# Shaping a minibinder for 6-carboxy-5,6,7,8-tetrahydropterin synthase

The starting design was an 84-residue, three-helix minibinder that rested mainly by its first and third helices against 6-carboxy-5,6,7,8-tetrahydropterin synthase from Acidobacteriota.

Target sequence: MPYRVTVTARFEAAHNLIDYAGGPEPLHGHSYRVEAVLENEKLQQYDLAVDFLTAKNTLETIANELDYRYINDHPDFAGRNTSAENIARWFAERLDSSGALGWTRVAEVTVREGPENRATYVSPRKS

Starting binder: GFAEELEELREIFALAGEGNPEAYEEIYRRLEELLPEVERAIEDMEAGNEDGDIDKPDRELRDFEKLKRLLERLLEIVEERMAQ

Folding the sequences together gives this model.
Amino acid sequence: MPYRVTVTARFEAAHNLIDYAGGPEPLHGHSYRVEAVLENEKLQQYDLAVDFLTAKNTLETIANELDYRYINDHPDFAGRNTSAENIARWFAERLDSSGALGWTRVAEVTVREGPENRATYVSPRKS
Amino acid sequence: GFAEELEELREIFALAGEGNPEAYEEIYRRLEELLPEVERAIEDMEAGNEDGDIDKPDRELRDFEKLKRLLERLLEIVEERMAQ
Repeated sequence: MPYRVTVTARFEAAHNLIDYAGGPEPLHGHSYRVEAVLENEKLQQYDLAVDFLTAKNTLETIANELDYRYINDHPDFAGRNTSAENIARWFAERLDSSGALGWTRVAEVTVREGPENRATYVSPRKS
Repeated sequence: GFAEELEELREIFALAGEGNPEAYEEIYRRLEELLPEVERAIEDMEAGNEDGDIDKPDRELRDFEKLKRLLERLLEIVEERMAQ
């Protein structure tokens, strides 16, 4: 798809991995940064692939579910670790199912836990 | 201000990174010291009186209320871990 648009959001949250190297990880928190890459084959109204404001507001609404929360308490993470990989996948799935982005596809989501570490979920192509 | 309380929380989280059971006692102590500071800030903003910038408090008040909620939950989690 020839057009890509990137929007970002931030949230502050606590978490720990519950199945990690001999037991639960200690509690810790991050200033998370989320980057969503959206793609479209065509430009839409006003020659935009997607409206930045709509995309950013949608991403921020999803991030607000985790903002100042213990992520492990969120029901969508029941039975899975709150790794950056799983959080990135969660954002991608929530963006895709939101209905707010119209025909725009979520290509990938990257979650940063700090300056050094990030994980990216690349959305599978439908066949 | 809010930036100072958020920085204190980040320092508390850095202590947790060691995986040391003794770290939870220090984390608990610092959370227990931080929570009253956040509560005081909320009370001052809700009074809406001589506390300065009343015209922007809706967003800042919400941020402090979110932080209070998180601190209360973190205290519960830490207490459970210390009891094990």

Binder residues F2, L6, K66, L67 and L70 gathered around the target's loop residue Y68. Helix 1 also reached the target's strands at A14, H28, G29 and S31, while helix 3 continued past its R69, Y70 and D73.

All structures and binding changes described here were computed, not measured. Each variant was compared with the reference, meaning the best design up to that point.

## Helix 3 and the target's tyrosine loop

The first variant was R73→H/I77→L/R81→N. Binder R73 had formed a salt bridge with target D73, I77 had rested against target Y70, and R81 had skimmed nearby loops. These mutations yielded a far looser predicted binder, with no reliable placement on the target. Losing the salt bridge may have mattered, although the mutations were not tested separately.

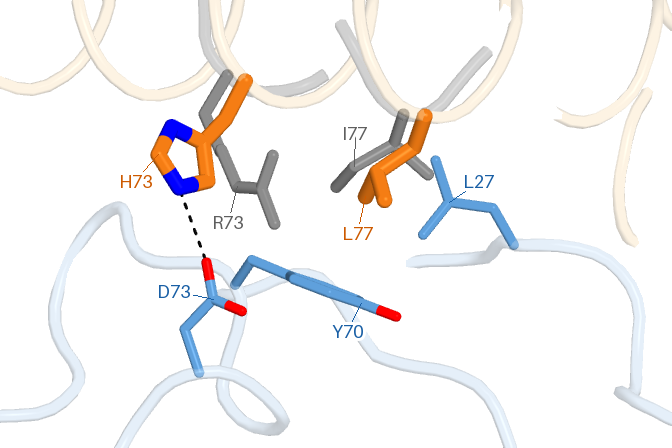
R73→H and I77→L near target L27, Y70 and D73, with old side chains gray, new ones orange and target residues blue. In every panel, a dashed line is a polar contact in that particular model; only those that persist from model to model count as bonds in the text.

L67→A/L70→N/I77→V altered side chains that had covered target Y68, R69 and Y70. When they were replaced, the modelled complex was much weaker. Its geometry was uncertain, but smaller or more polar residues probably left the target's tyrosines poorly covered.

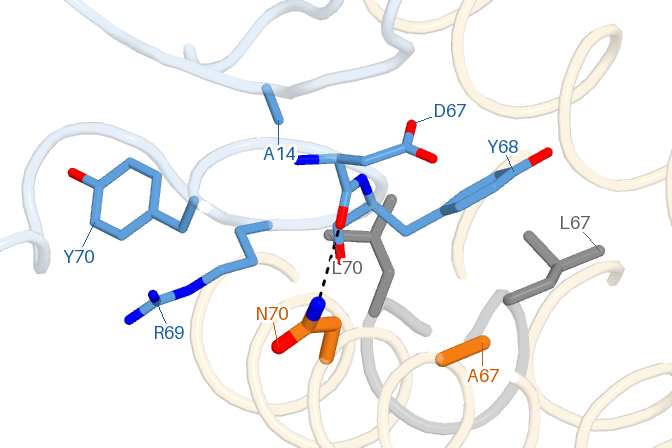
L70→N and L67→A beside target A14 and the D67 to Y70 loop.

In R69→I/L70→F, the binder's arginine had lain against the target's own R69, and the leucine had touched target Y68 and R69. The predicted consequence was strengthened binding, and this became the reference. I69 made no lasting contact, while F70 kept the leucine's partners and added target A13 and A14. Binder R81 also gained a hydrogen bond to the target's E25 backbone. Relief of charge repulsion, fuller packing by the ring, or both could explain the gain.

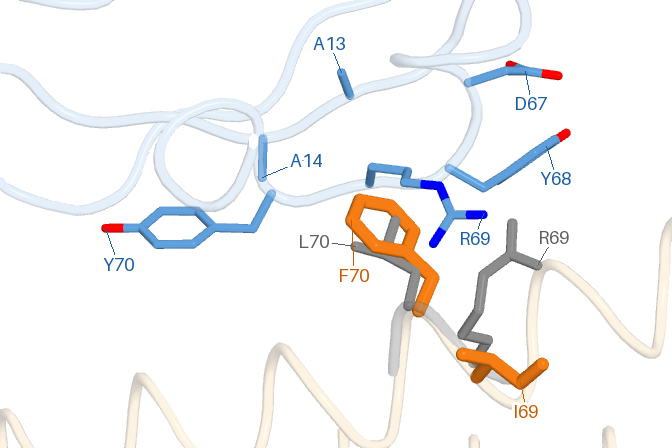
L70→F and R69→I with target A13, A14, Y68 and R69.

F70→A then removed that ring from its place against target A13, A14, Y68 and R69. It severely impaired predicted binding, and no dependable arrangement emerged. A methyl group was presumably too small to span the gap between the target's strand and loop.

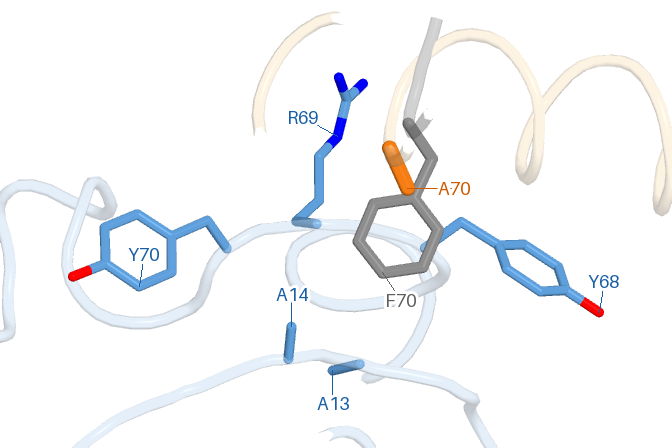
F70→A facing target A13, A14, Y68 and R69.

## Helix 1, the target's strands and the periphery

L6→R changed a helix 1 leucine that only grazed target Y68 in this reference. The variant was predicted to bind about as strongly and was not kept. Arginine grazed the same tyrosine, suggesting a tolerant position, although binder R10 lost its hydrogen bond to target S31 and F70 lost touch with target A13.

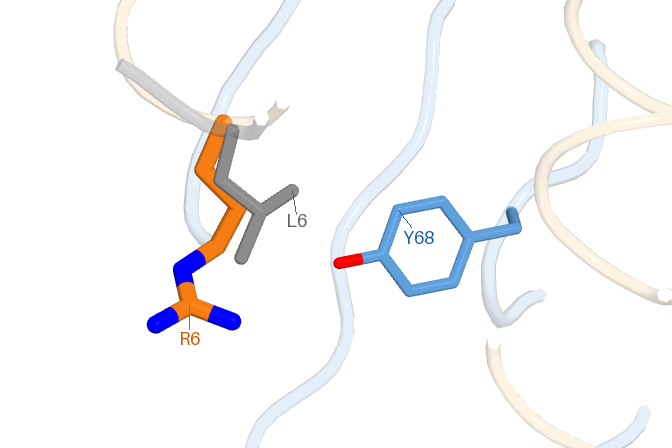
L6→R next to target Y68.

G17→N added a side chain where helix 1 had scarcely reached target L27 and H28. Predicted affinity increased greatly, making this the new reference. N17 lay against target H28 and hydrogen-bonded to the backbone of G29, while binder L9 picked up target Y68. The short amide probably suited an available backbone group on the strand.

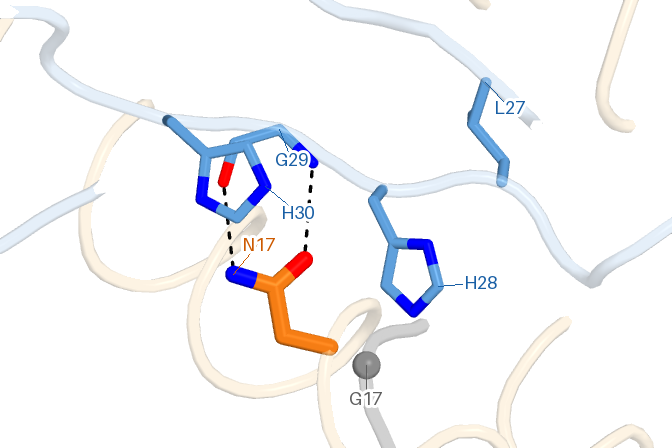
G17→N alongside target L27, H28, G29 and H30.

L75→M/V78→Y/E79→R fell late in helix 3, where V78 had brushed target L27 and the others had no regular partner. The mutations yielded a looser binder in the prediction. The binder sat differently, and none of the new residues held a contact, so local interactions did not explain the loss.

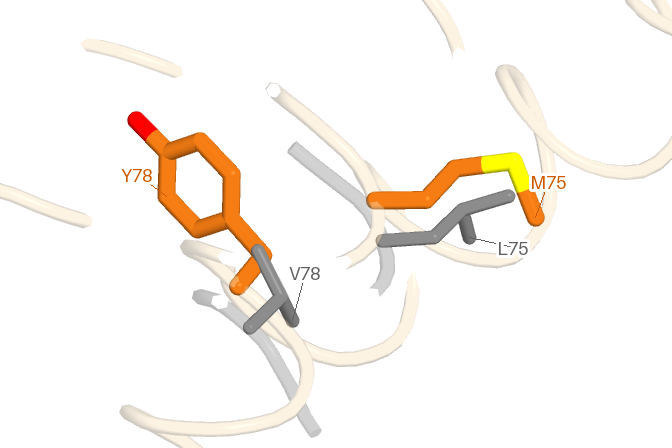
V78→Y and L75→M, with the old binder superimposed on the new pose.

A16→M/K56→D/D58→A combined a helix 1 site that had barely reached target L27 and H28 with two sites outside the interface. With these mutations, the computed complex was tighter, and all three were carried forward. M16 settled against target L27 and H28. Its longer, flexible, nonpolar side chain was the likeliest cause, though the charge changes could have contributed.

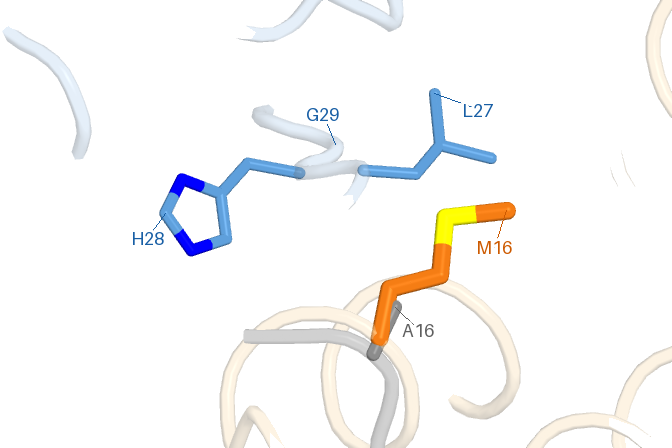
A16→M near target L27, H28 and G29.

## The shared face of helices 1 and 3

F13→Q/L67→N replaced a ring lying on target G29 and H30 and a leucine lying on target Y68. The result was sharply weakened predicted binding. Q13 retained only G29, N67 hardly reached Y68, and binder F2, L6 and R10 lost contacts too. Polar amides appeared to be poor substitutes for this nonpolar packing.

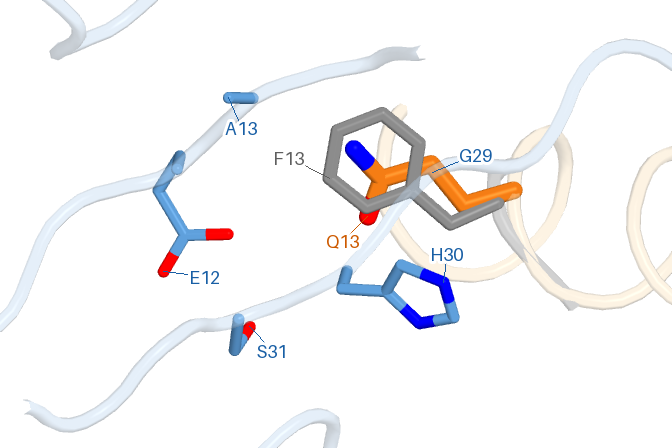
F13→Q with target E12, G29, H30 and S31.

R10→Y/K66→M/F70→D changed three well-connected residues. R10 had bonded to target E12 and S31, K66 to target N64 and D67, and F70 had filled the space between target A14 and Y68. The combination badly impaired modelled binding and left no trustworthy pose. Removing salt bridges while putting a charge in a packed site probably compounded the damage.

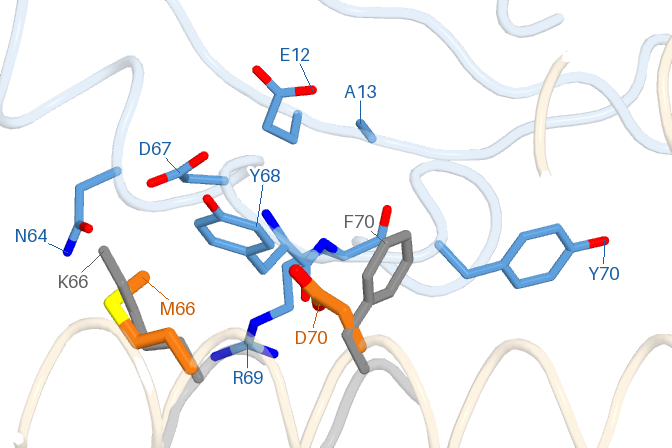
F70→D and K66→M near target N64, D67, Y68 and R69, with the variant overlaid on the earlier design's pose.

F13→K/N17→Y exchanged the ring on target G29 and H30 and the amide bonded to the G29 backbone. This variant was expected to bind far less strongly than the reference. K13 formed a salt bridge with target E12 and a hydrogen bond with S31, but binder R10 lost its own bridge to E12. Y17 touched target H30 without the backbone bond. The new interactions seemed to displace better ones.

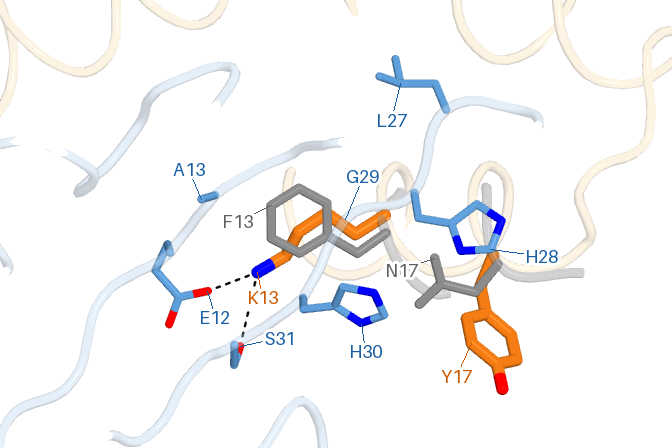
F13→K and N17→Y beside target E12 and H28 through S31.

F2→V/N17→G shortened a residue resting on target Y68 and restored glycine opposite target H28 and G29. Computed affinity decreased. V2 no longer held the tyrosine, and G17 lost the backbone bond and only brushed H28. This agreed with the earlier gain from N17, though the share due to F2 remained unknown.

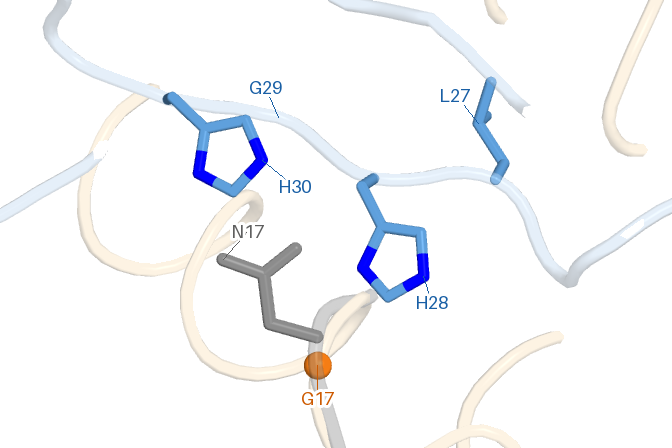
N17→G opposite target L27, H28, G29 and H30.

M16→Q/L67→V altered the methionine on target L27 and H28 and the leucine on target Y68. The pair yielded a much looser predicted binder. Both replacements kept those partners, yet binder N17 lost its hold on target H28 and G29, and F13 left target H30. Modest packing changes may have disturbed the neighbors' alignment.

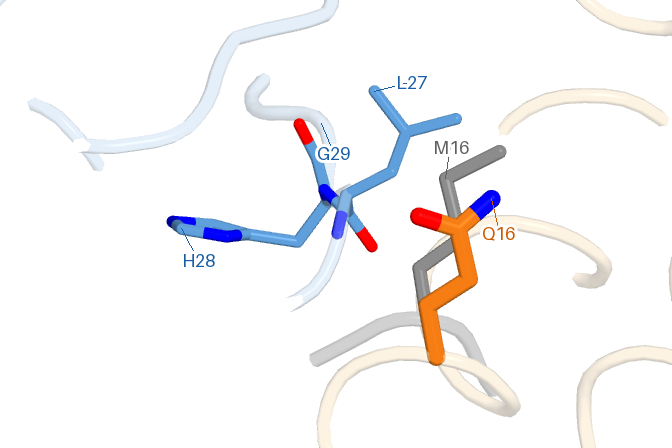
M16→Q by target L27, H28 and G29.

M16→F/F70→E changed the same methionine along with the ring on target A13, A14, Y68 and R69. Once these were introduced, the modelled complex was far weaker. F16 touched target A14 and L27 and made a backbone hydrogen bond with G29. E70 formed a salt bridge with target R69 but lost the ring's other partners, and binder F2, L6 and R10 also shed contacts. A charge pair apparently could not make up for these losses.

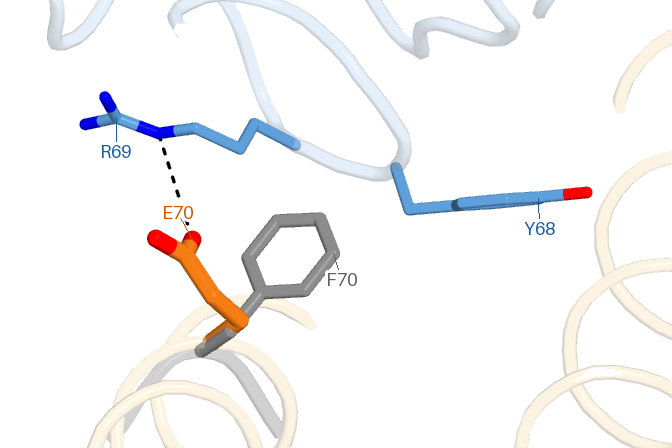
F70→E with target Y68 and R69, the old binder superimposed on the new pose.

M16→K/R73→H/I77→F involved residues that had together covered target L27, H28 and Y70, with R73 also bridging to target D73. The computed consequence was greatly weakened binding. The binder could not be placed with confidence, leaving the added charge, the lost bridge and the bulkier ring all as possible causes.

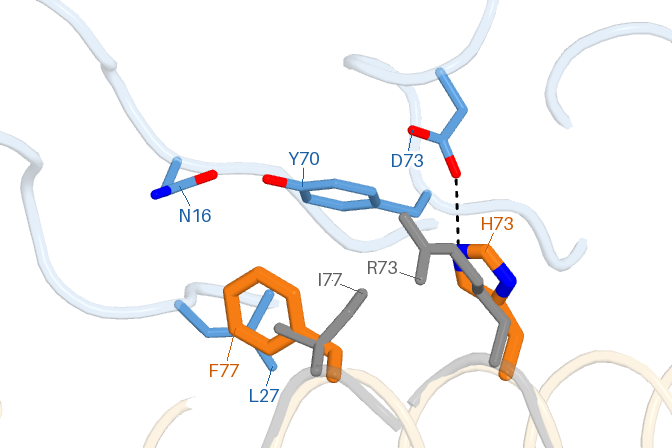
I77→F and R73→H near target N16, L27, Y70 and D73.

Before L6→F/K66→E/I77→L, binder L6 had touched target E12 and Y68, K66 had engaged target N64, D67 and Y68, and I77 had met target L27 and Y70. The set strongly impaired predicted binding. F6 kept Y68 and L77 kept its partners, but E66 only skimmed Y68, and binder R81 lost its hydrogen bonds. Placing a negative charge near target D67 was a plausible culprit.

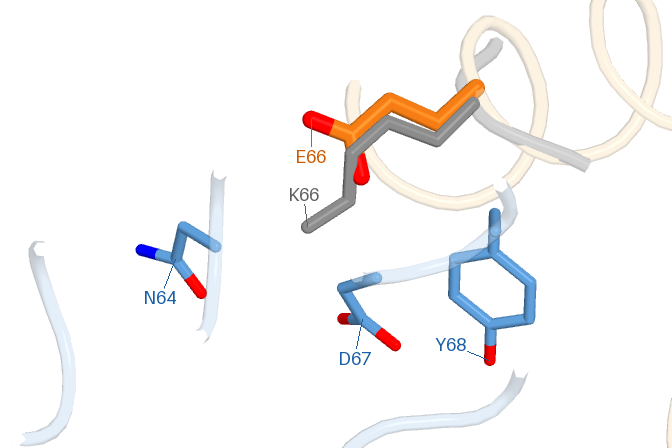
K66→E facing target N64, D67 and Y68.

## Around target E12 and the L27 to S31 stretch

R10→H/Y24→L replaced the arginine bonded to target E12 and S31 and a helix 2 tyrosine bonded to the target's L27 backbone. The variant was predicted to bind about as strongly as the reference, which stayed in place. H10 hydrogen-bonded to both of the arginine's partners, while L24 made no persistent contact. Histidine seemed an adequate substitute, and the tyrosine's bond dispensable in this setting.

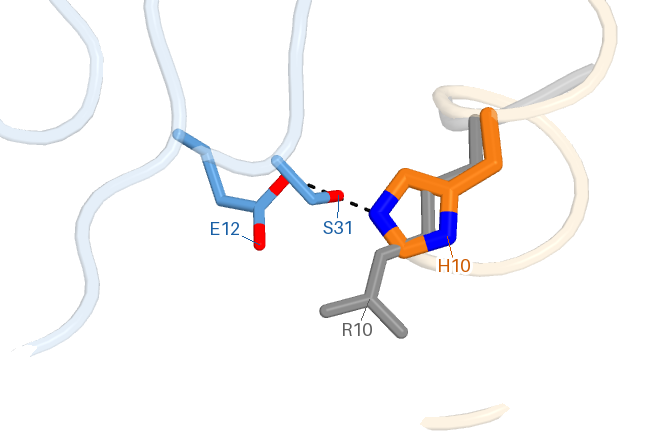
R10→H with target E12 and S31.

F13→W enlarged the ring on target G29 and H30. The variant's predicted affinity fell. W13 kept those partners, added target A13 and A14 and hydrogen-bonded to E12, while binder K66 lost its bond to target N64. The contacts did not readily explain the decline, though the larger ring may have strained the fit.

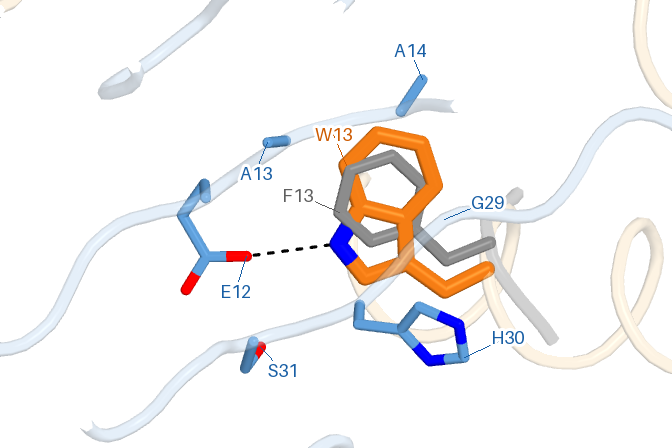
F13→W among target E12, A13, A14, G29 and H30.

M16→D/Y24→I/L67→Q changed the residues that had respectively covered target L27 and H28, bonded to the L27 backbone and leaned on Y68. Together they yielded a far looser binder in the model. The binder shifted, D16 and I24 held no contacts, and R10 lost its bridge to target E12, although Q67 still met target Y68. A short, charged aspartate was probably ill suited to the surface that methionine had covered.

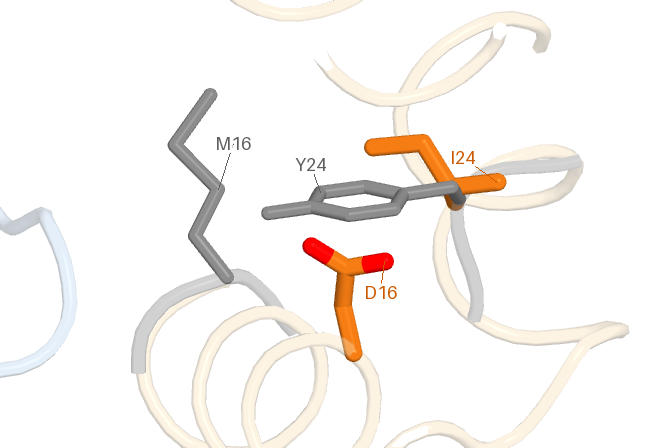
M16→D and Y24→I, with the old binder overlaid on the new pose.

## The whole interface

The best design carried A16→M/G17→N/K56→D/D58→A/R69→I/L70→F. It had a confidently modelled interface and was predicted to bind far better than the start.

Final binder: GFAEELEELREIFALMNEGNPEAYEEIYRRLEELLPEVERAIEDMEAGNEDGDIDDPARELRDFEKLKIFLERLLEIVEERMAQ

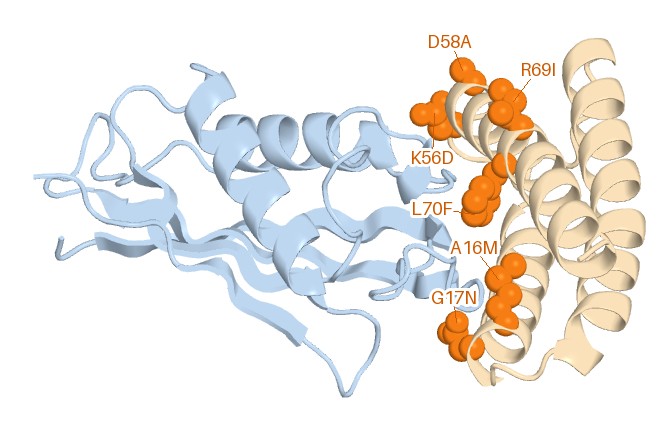
The final complex, with the target pale blue, the binder pale orange and side chains that differ from the start as orange spheres.

The predictions favored a binder that gripped both the target's Y68 loop and its L27 to S31 stretch. The clearest evidence, from single mutations, supported phenylalanine at binder position 70 to span strand and loop, and asparagine at 17 to bond to the target's G29 backbone. At 13, phenylalanine was preferred to the larger tryptophan.

Combined mutations suggested methionine at binder position 16 against target L27 and H28, nonpolar residues at 2 and 67 around target Y68, and isoleucine at 77 against target Y70. They also pointed to positive charges at 66 and 73, facing target D67 and D73, and to arginine or histidine at 10 to bond with target E12 and S31.

The predictions argued against a tiny or acidic residue at binder position 70 and, less directly, against polar replacements at 13, 16 and 67 or a positive charge beside target R69. Added contacts were favored only when the rest of the interface stayed largely in place.